# Substitutions in a nanobody against a DnaJ-related protein domain

The target is a DnaJ-related protein N-terminal domain-containing protein from Oceanospirillaceae.

Target sequence: MINPLLPEVLRYLRAHADESMTEYDLMQGLQRRHLFDDIDGNGLLALFRKHFLIMNALYDLQEVLWEEEHRVLDISPLHIELHADRTAGGDAGPDWYPELSEYYLDWRWFETTTEADVQDLMAGFWQRLKNTSTH

Starting nanobody, numbered sequentially rather than by an antibody scheme: QLQLVESGGGLVQAGGSMRLSCAASGTSLIAAMGWHRQAPGKQRELVARIIGKRAYYDDSVKGRFTISRDNTKNTVYLQMNSLKVEDTAVYYCAALVPFGPFLSGEPPYYWGQGTQVTVSS

A model of the two together, with the target as the first chain:
Amino acid sequence: MINPLLPEVLRYLRAHADESMTEYDLMQGLQRRHLFDDIDGNGLLALFRKHFLIMNALYDLQEVLWEEEHRVLDISPLHIELHADRTAGGDAGPDWYPELSEYYLDWRWFETTTEADVQDLMAGFWQRLKNTSTH
Amino acid sequence: QLQLVESGGGLVQAGGSMRLSCAASGTSLIAAMGWHRQAPGKQRELVARIIGKRAYYDDSVKGRFTISRDNTKNTVYLQMNSLKVEDTAVYYCAALVPFGPFLSGEPPYYWGQGTQVTVSS
Repeated sequence: MINPLLPEVLRYLRAHADESMTEYDLMQGLQRRHLFDDIDGNGLLALFRKHFLIMNALYDLQEVLWEEEHRVLDISPLHIELHADRTAGGDAGPDWYPELSEYYLDWRWFETTTEADVQDLMAGFWQRLKNTSTH
Repeated sequence: QLQLVESGGGLVQAGGSMRLSCAASGTSLIAAMGWHRQAPGKQRELVARIIGKRAYYDDSVKGRFTISRDNTKNTVYLQMNSLKVEDTAVYYCAALVPFGPFLSGEPPYYWGQGTQVTVSS
């Protein structure tokens, strides 16, 4: 499957090089350019699909930007940043766990995740947040 | 409430075998499970991971360790054969949870408490 977001995500990252952004910032930018018109609905499954397309594009571009431009793309929930190679400072963090990139680069998860799967995930997630913050 | 419950660690002689288990409990979509280890004075490193039926192994353990996932889901095993003294470490189970952590800004990983594996010569 070819990710239709790749060109626009790349353009957005280059326009904001050396600036940290969140996934929400990126999603809003893409939404304003009508790049999610093929995703029906406004529920949790639609939000999951937008998220997946963004993360898929980011991890695909991460390898390309390194190989062709020697630029580092940091990817984490609150920190997305394209910057020059800083070999001494470019060492491991949570973003270097290969399980995360392998998940988002596998289109089977996009194709097979159901509304029920997403609802189950969010139910456990909300319960965990509720228990952590009430005490 | 994703919780990771590890079992199987302990003391073993070099050349021996050991099997680690990790069961995840809770109602969460888990995309991947794996094992990391941390030896004294070293950084935590990936040992093996499994996503669906695909497994990855660090070069230092390939051919000696086997990761598998229970067909009932959410339980992962690490069979460790031909153990060496340099395999001595705390072994941590890890689970990747997609999507929700990206809404909240939390790390998308969950870790067990770790289990000590000690290989004596």

All structures and binding changes described here are computational predictions, not experimental observations.

1. Ala31Gly + Arg49Tyr + Leu103Val underperforms the starting design in silico. Originally, CDR2's Arg49 forms a salt bridge with target Glu102, Ala31 rests on target Tyr103, and Leu103 meets target Leu47 and Met122. Tyrosine removes the charge and the other substitutions trim nonpolar surface. Either could hurt, but the mutant has no reliable pose to inspect.

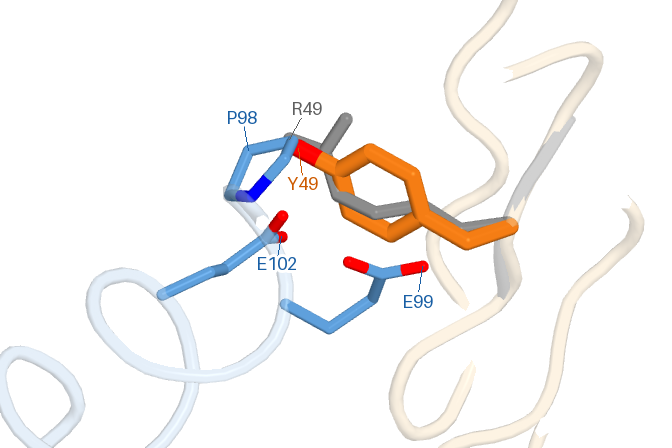
Arg49Tyr laid onto the starting pose near target Pro98, Glu99 and Glu102, with the old side chain gray, the new one orange and target residues blue. The close-ups each come from a single predicted structure, whose polar contacts are dashed; some don't hold up in repeat predictions, and the text doesn't count them.

2. With Leu29Ser + Pro101Phe + Gly105Glu, predicted affinity falls below that of the start. Leu29, in CDR1, lies against target Leu121, a hydrophobic pairing that small, polar serine would struggle to keep. Pro101 and Gly105 only graze target Pro77, though replacing them may reshape CDR3. Where the mutant sits is uncertain.

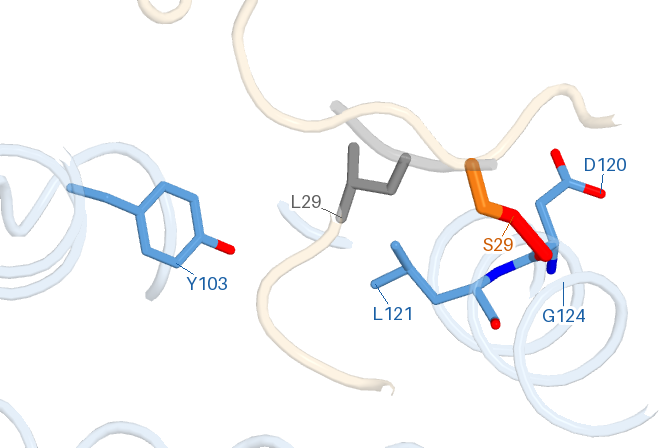
Leu29Ser with target Tyr103, Asp120, Leu121 and Gly124.

3. Leu96Arg + Phe99Val + Leu103Phe lowers predicted affinity relative to the start. In CDR3, Phe99 nestles among target Leu47, Phe48, His51, Val118, Leu121 and Met122, while Leu96 touches target Glu99, Leu100 and Tyr103. Valine may underfill the first site, and arginine brings charge to the partly nonpolar second. No dependable complex emerges to check either idea.

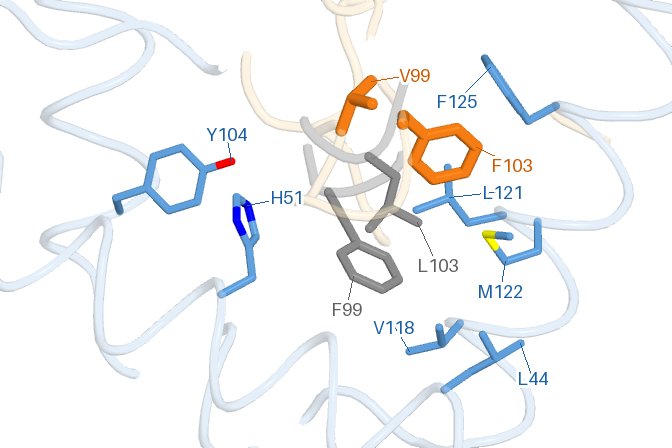
Phe99Val + Leu103Phe with target His51, Val118, Leu121 and Met122.

4. The mutant Val97Trp + Leu103Pro + Pro108Gly underperforms the start in silico, and its placement is unresolved. In the starting CDR3, Val97 brushes target Leu121, Leu103 contacts target Leu47 and Met122, and Pro108 leans on target Leu100. Adding one proline, removing another and introducing a bulky ring could distort the loop.

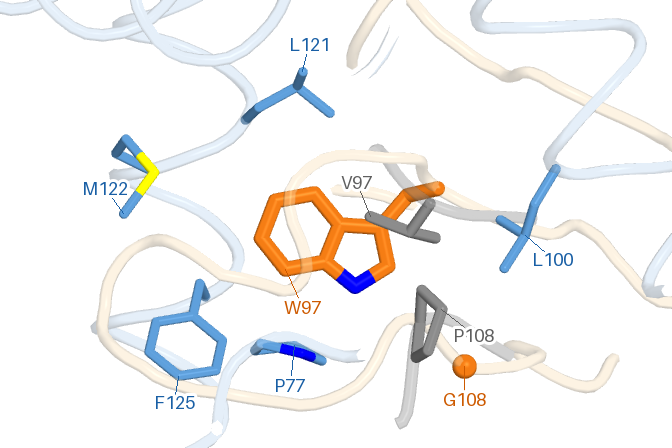
Val97Trp + Pro108Gly with target Leu100, Leu121 and Met122.

5. Predicted affinity falls for Thr27Asn + Leu96Gln + Gly105Phe, so the starting design remains the current lead. Its Thr27 skims the target helix around Leu121, and Gly105 skims target Pro77 and Leu78. Glutamine probably suits target Leu100 and Tyr103 less well than Leu96 does, and phenylalanine might crowd CDR3, but the mutant's geometry is too uncertain to tell.

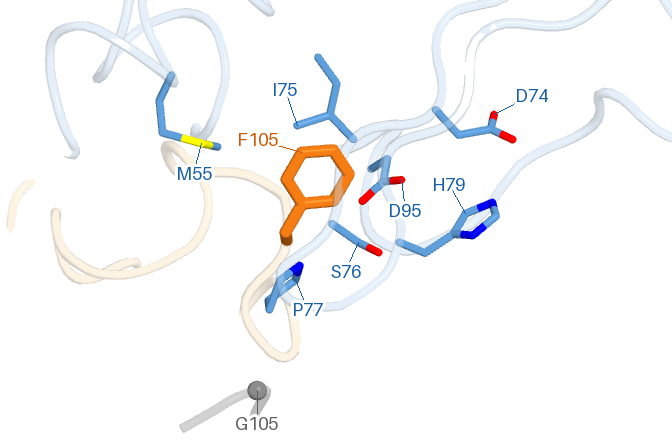
Gly105Phe laid onto the starting pose near target Met55, Ser76 and Pro77.

6. Ile51Leu + Gly100Leu + Glu106Asp far outperforms the start in silico and becomes the current lead. Where Gly100 hardly reaches target Leu121, Met122 and Phe125, the new CDR3 leucine settles against all three. Covering this hydrophobic helix face is a plausible source of the gain, although no substitution is tested alone. In CDR2, Leu51 keeps the contact with target Glu102 and adds target Glu99. Position 106 stays peripheral, now brushing target Trp96. Elsewhere, Val97 engages target Leu121 and Pro108 gains target Trp96, while Phe102 leaves target Leu100 and Leu103 leaves target Leu47.

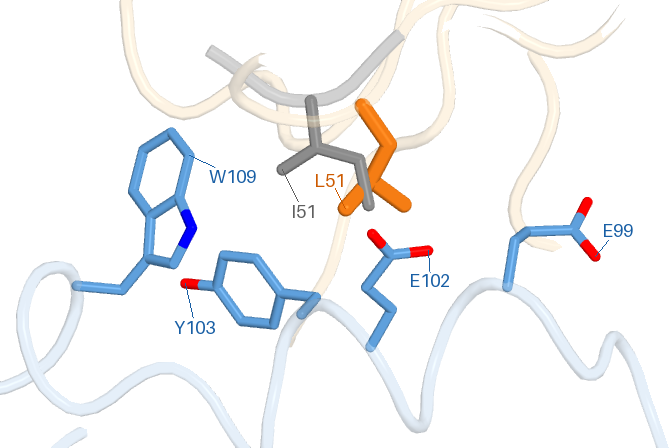
Ile51Leu with target Glu99, Glu102, Tyr103 and Trp109.

7. Leu29Ala + Ser104Val + Tyr109Ala sends predicted affinity far below the current lead's, with no trustworthy pose. In the lead, Leu29 touches target Leu121, Ser104 touches target Phe125, and CDR3's Tyr109 lies against target Tyr97 while hydrogen-bonding to target Glu99. The alanines remove hydrophobic surface and a hydroxyl, plausibly loosening two separate parts of the interface.

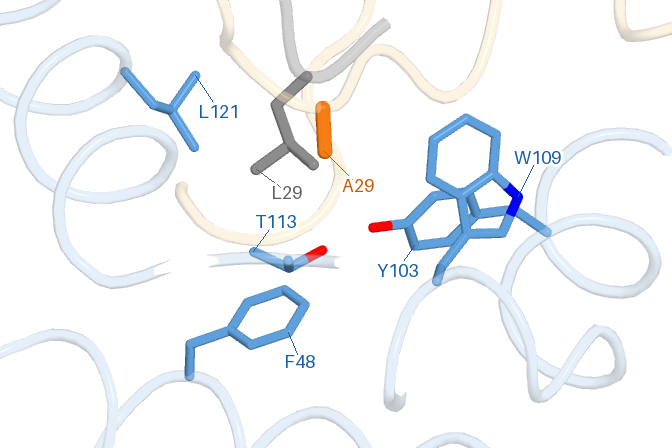
Leu29Ala with target Phe48, Tyr103, Thr113 and Leu121.

8. Tyr56Asn + Ser104Val + Tyr109Ala underperforms the current lead in silico. CDR2's Tyr56 hydrogen-bonds to target Glu102 and Tyr109 to target Glu99, but neither shorter replacement keeps a stable target contact. Val104 still meets target Phe125, and Leu51 gains target Tyr103. The lost tyrosines are therefore the likelier cause. The drop is smaller than in mutant 7, which shares two substitutions, suggesting that Leu29Ala costs more than Tyr56Asn in this background.

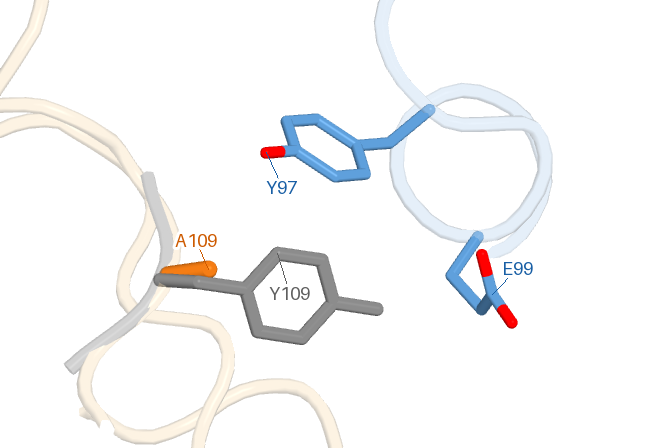
Tyr109Ala with target Tyr97 and Glu99.

9. For Ala31Gly + Ala55Thr + Leu96Gly, predicted affinity falls steeply. In the current lead, Ala31 sits against target Tyr103 and Leu96 against target Glu99 and Leu100, whereas Ala55 makes no lasting contact. Two glycines strip away side chains and may make CDR1 and CDR3 floppier, although the model cannot place this mutant reliably.

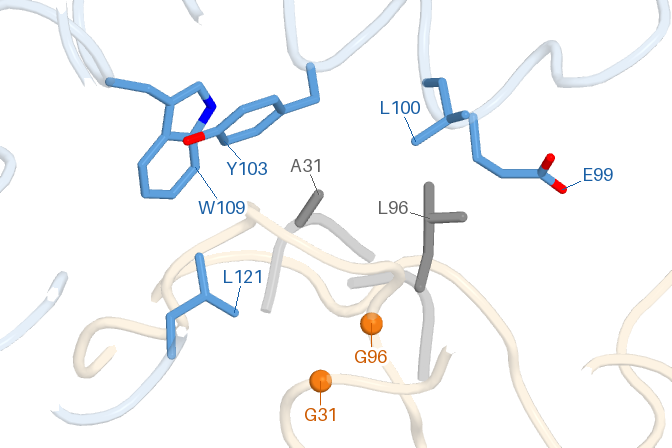
Leu96Gly + Ala31Gly with target Glu99, Leu100 and Tyr103.

10. Phe99Met + Leu103Ala + Pro107Trp underperforms the current lead by a wide margin in silico. Methionine is hydrophobic but lacks the flat ring that Phe99 sets among target Leu47, Phe48 and His51. Alanine shortens the side chain that reaches target Met122, and tryptophan replaces a proline just grazing target Tyr97. Without a settled pose, these possible costs remain conjecture.

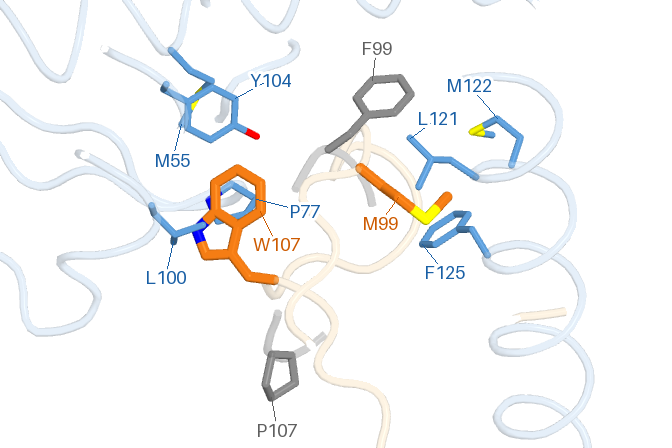
Phe99Met + Pro107Trp with target Pro77, Tyr104, Leu121 and Met122.

11. Leu96Gly + Ser104Val + Tyr109Ala brings a large fall in predicted affinity and leaves the binding mode unclear. In the current lead, Leu96 and Tyr109 together cover target Tyr97, Glu99 and Leu100, so truncating both would expose that stretch. Mutant 8 shares the latter two substitutions and loses less, which points to Leu96Gly being costlier than Tyr56Asn.

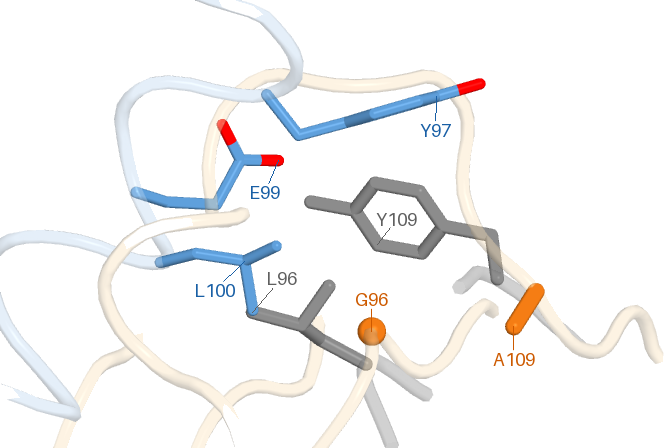
Tyr109Ala + Leu96Gly laid onto the lead's pose near target Tyr97, Glu99 and Leu100.

12. In silico, Leu96Ser + Phe102Leu + Pro108Leu greatly underperforms the current lead. The lead's Phe102 spans target Glu23, His51, Met55, Pro77, Trp96 and Tyr104, and its Pro108 rests against target Trp96 and Tyr97. Leucine offers neither the aromatic face nor the rigid ring, and serine is a poor partner for target Leu100. All three may contribute, but no credible arrangement is found.

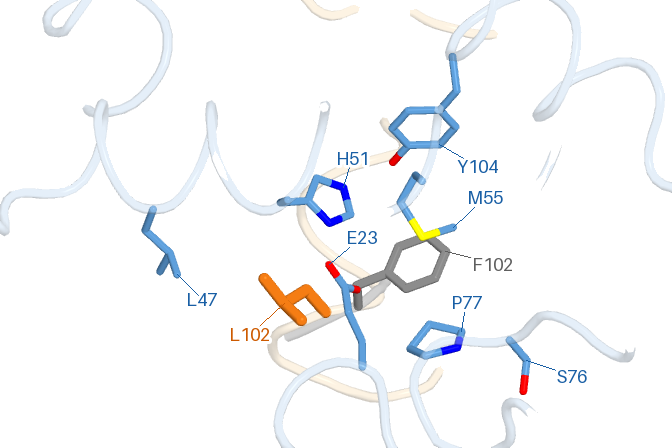
Phe102Leu with target Glu23, His51, Met55, Pro77 and Tyr104.

13. Predicted affinity falls sharply with Thr27Ile + Phe102Thr + Pro108Val. In the current lead, Thr27 touches target Leu121, where isoleucine seems chemically reasonable. However, threonine has much less reach than Phe102 toward target His51, and valine lacks Pro108's backbone constraint beside target Trp96. The pose is uncertain, and because mutant 12 also changes both CDR3 positions, their effects remain entangled.

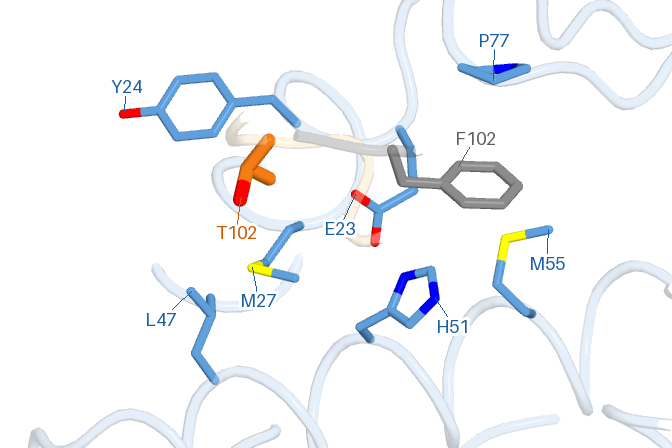
Phe102Thr laid onto the lead's pose near target Glu23, Leu47, His51 and Met55.

14. Leu96Ile + Leu100Gly + Pro101Leu heavily underperforms the current lead in silico and yields no convincing complex. Restoring glycine removes the side chain covering target Leu121, Met122 and Phe125, so the loss fits the reading of mutant 6. Isoleucine's different branching beside target Leu100 could also matter, as could replacing the proline that skirts target Pro77 and Trp96.

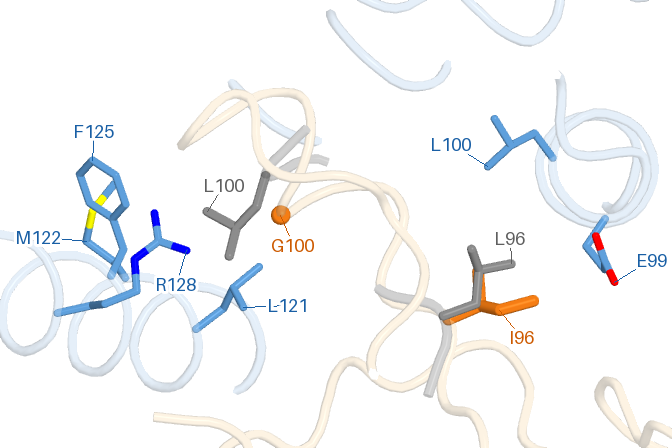
Leu100Gly + Leu96Ile with target Glu99, Leu100, Leu121, Met122 and Phe125.

15. With Leu96Gly + Pro101Ala + Tyr109Pro, predicted affinity falls far below the current lead's. Gly96 and Pro109 give up their predecessors' contacts with target Tyr97, Glu99 and Leu100, while Ala101 still grazes target Pro77. The nanobody shifts, bringing Ala32 and Arg49 onto target Trp96 and Pro98 onto target Tyr104. Phe99 loses its backbone hydrogen bond to target Tyr104, and Phe102 leaves target Met55 and Pro77. Leu96 and Tyr109 may therefore help hold CDR3 in position.

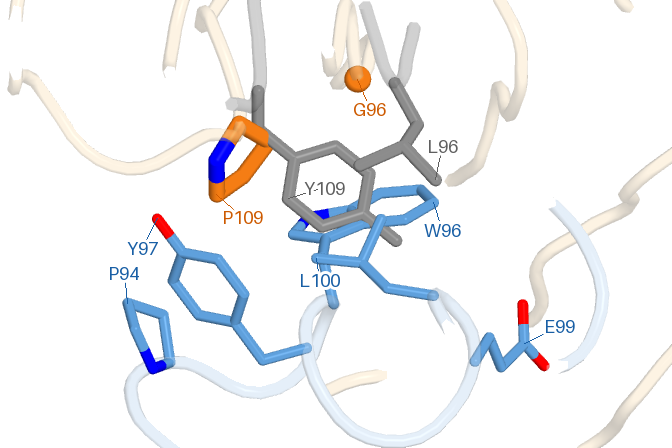
Tyr109Pro + Leu96Gly with target Trp96, Tyr97, Glu99 and Leu100.

16. Leu96Lys + Phe99Leu + Leu100Lys strongly underperforms the current lead in silico. Lysines replace the leucines facing target Leu100 and the target's Leu121, Met122 and Phe125 patch, where burying charge would be costly. Leu99 also offers less surface than phenylalanine to target Phe48 and its neighbors. These are chemical inferences, since the mutant's position is poorly defined.

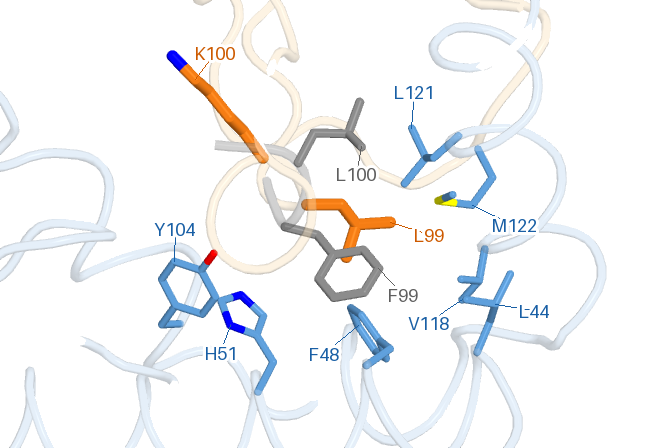
Phe99Leu + Leu100Lys with target Phe48, His51, Val118, Leu121 and Met122.

17. Predicted affinity rises with Gly52Val + Arg54Ser + Pro101Ala, which replaces the current lead. In CDR2, long Arg54 only brushes target Glu102, whereas short Ser54 hydrogen-bonds to it, suggesting that geometry counts for more than opposite charge here. Val52 makes a faint new contact with target Arg108, and Ala101 loses proline's marginal ones. Arg49 gains a salt bridge with target Glu99, and Pro98 gains target Leu100 and Tyr104. As in mutant 15, Phe99 loses its backbone hydrogen bond and Phe102 leaves target Met55 and Pro77, so those contacts appear dispensable. The gain cannot be assigned to any one substitution.

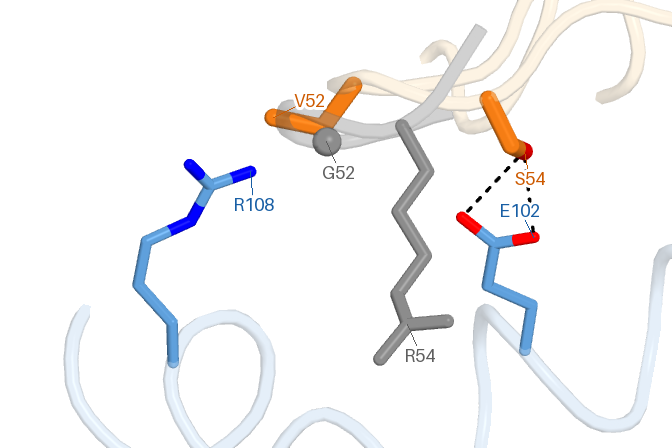
Arg54Ser + Gly52Val with target Glu102 and Arg108.

Mutant 17 is the best design overall, carrying Ile51Leu + Gly52Val + Arg54Ser + Gly100Leu + Pro101Ala + Glu106Asp. Its predicted affinity is far above the start's, and its interface is modelled with moderate confidence.

Final sequence: QLQLVESGGGLVQAGGSMRLSCAASGTSLIAAMGWHRQAPGKQRELVARILVKSAYYDDSVKGRFTISRDNTKNTVYLQMNSLKVEDTAVYYCAALVPFLAFLSGDPPYYWGQGTQVTVSS

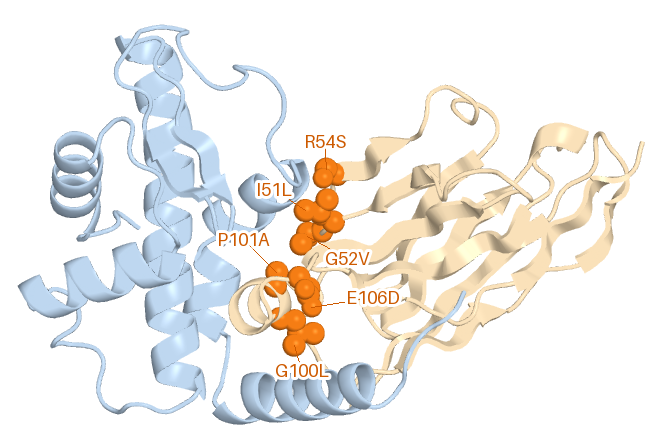
The final complex, with the target pale blue, the nanobody pale orange and side chains that differ from the start as orange spheres.

For this target, the predictions favor a large, mostly hydrophobic CDR3 surface. That means aromatic Phe99 among target Leu47, Phe48, His51, Val118 and Leu121, aromatic Phe102 beside target His51, and leucine at binder position 100 against target Leu121 and Phe125. Binder Leu96 and Pro98 cover target Leu100, Pro108 meets target Trp96 and Tyr97, and Leu29 extends the nonpolar surface from CDR1. The target's glutamates call for well-placed polar partners: Tyr109 and Arg49 for Glu99, and Ser54 for Glu102.

The predictions disfavor mutants that shrink binder Leu29 or Tyr109, remove the rings at 99, 102 or 108, replace Leu96, or put glycine or lysine at 100. Because substitutions always come in groups, these preferences are inferred from patterns across mutants.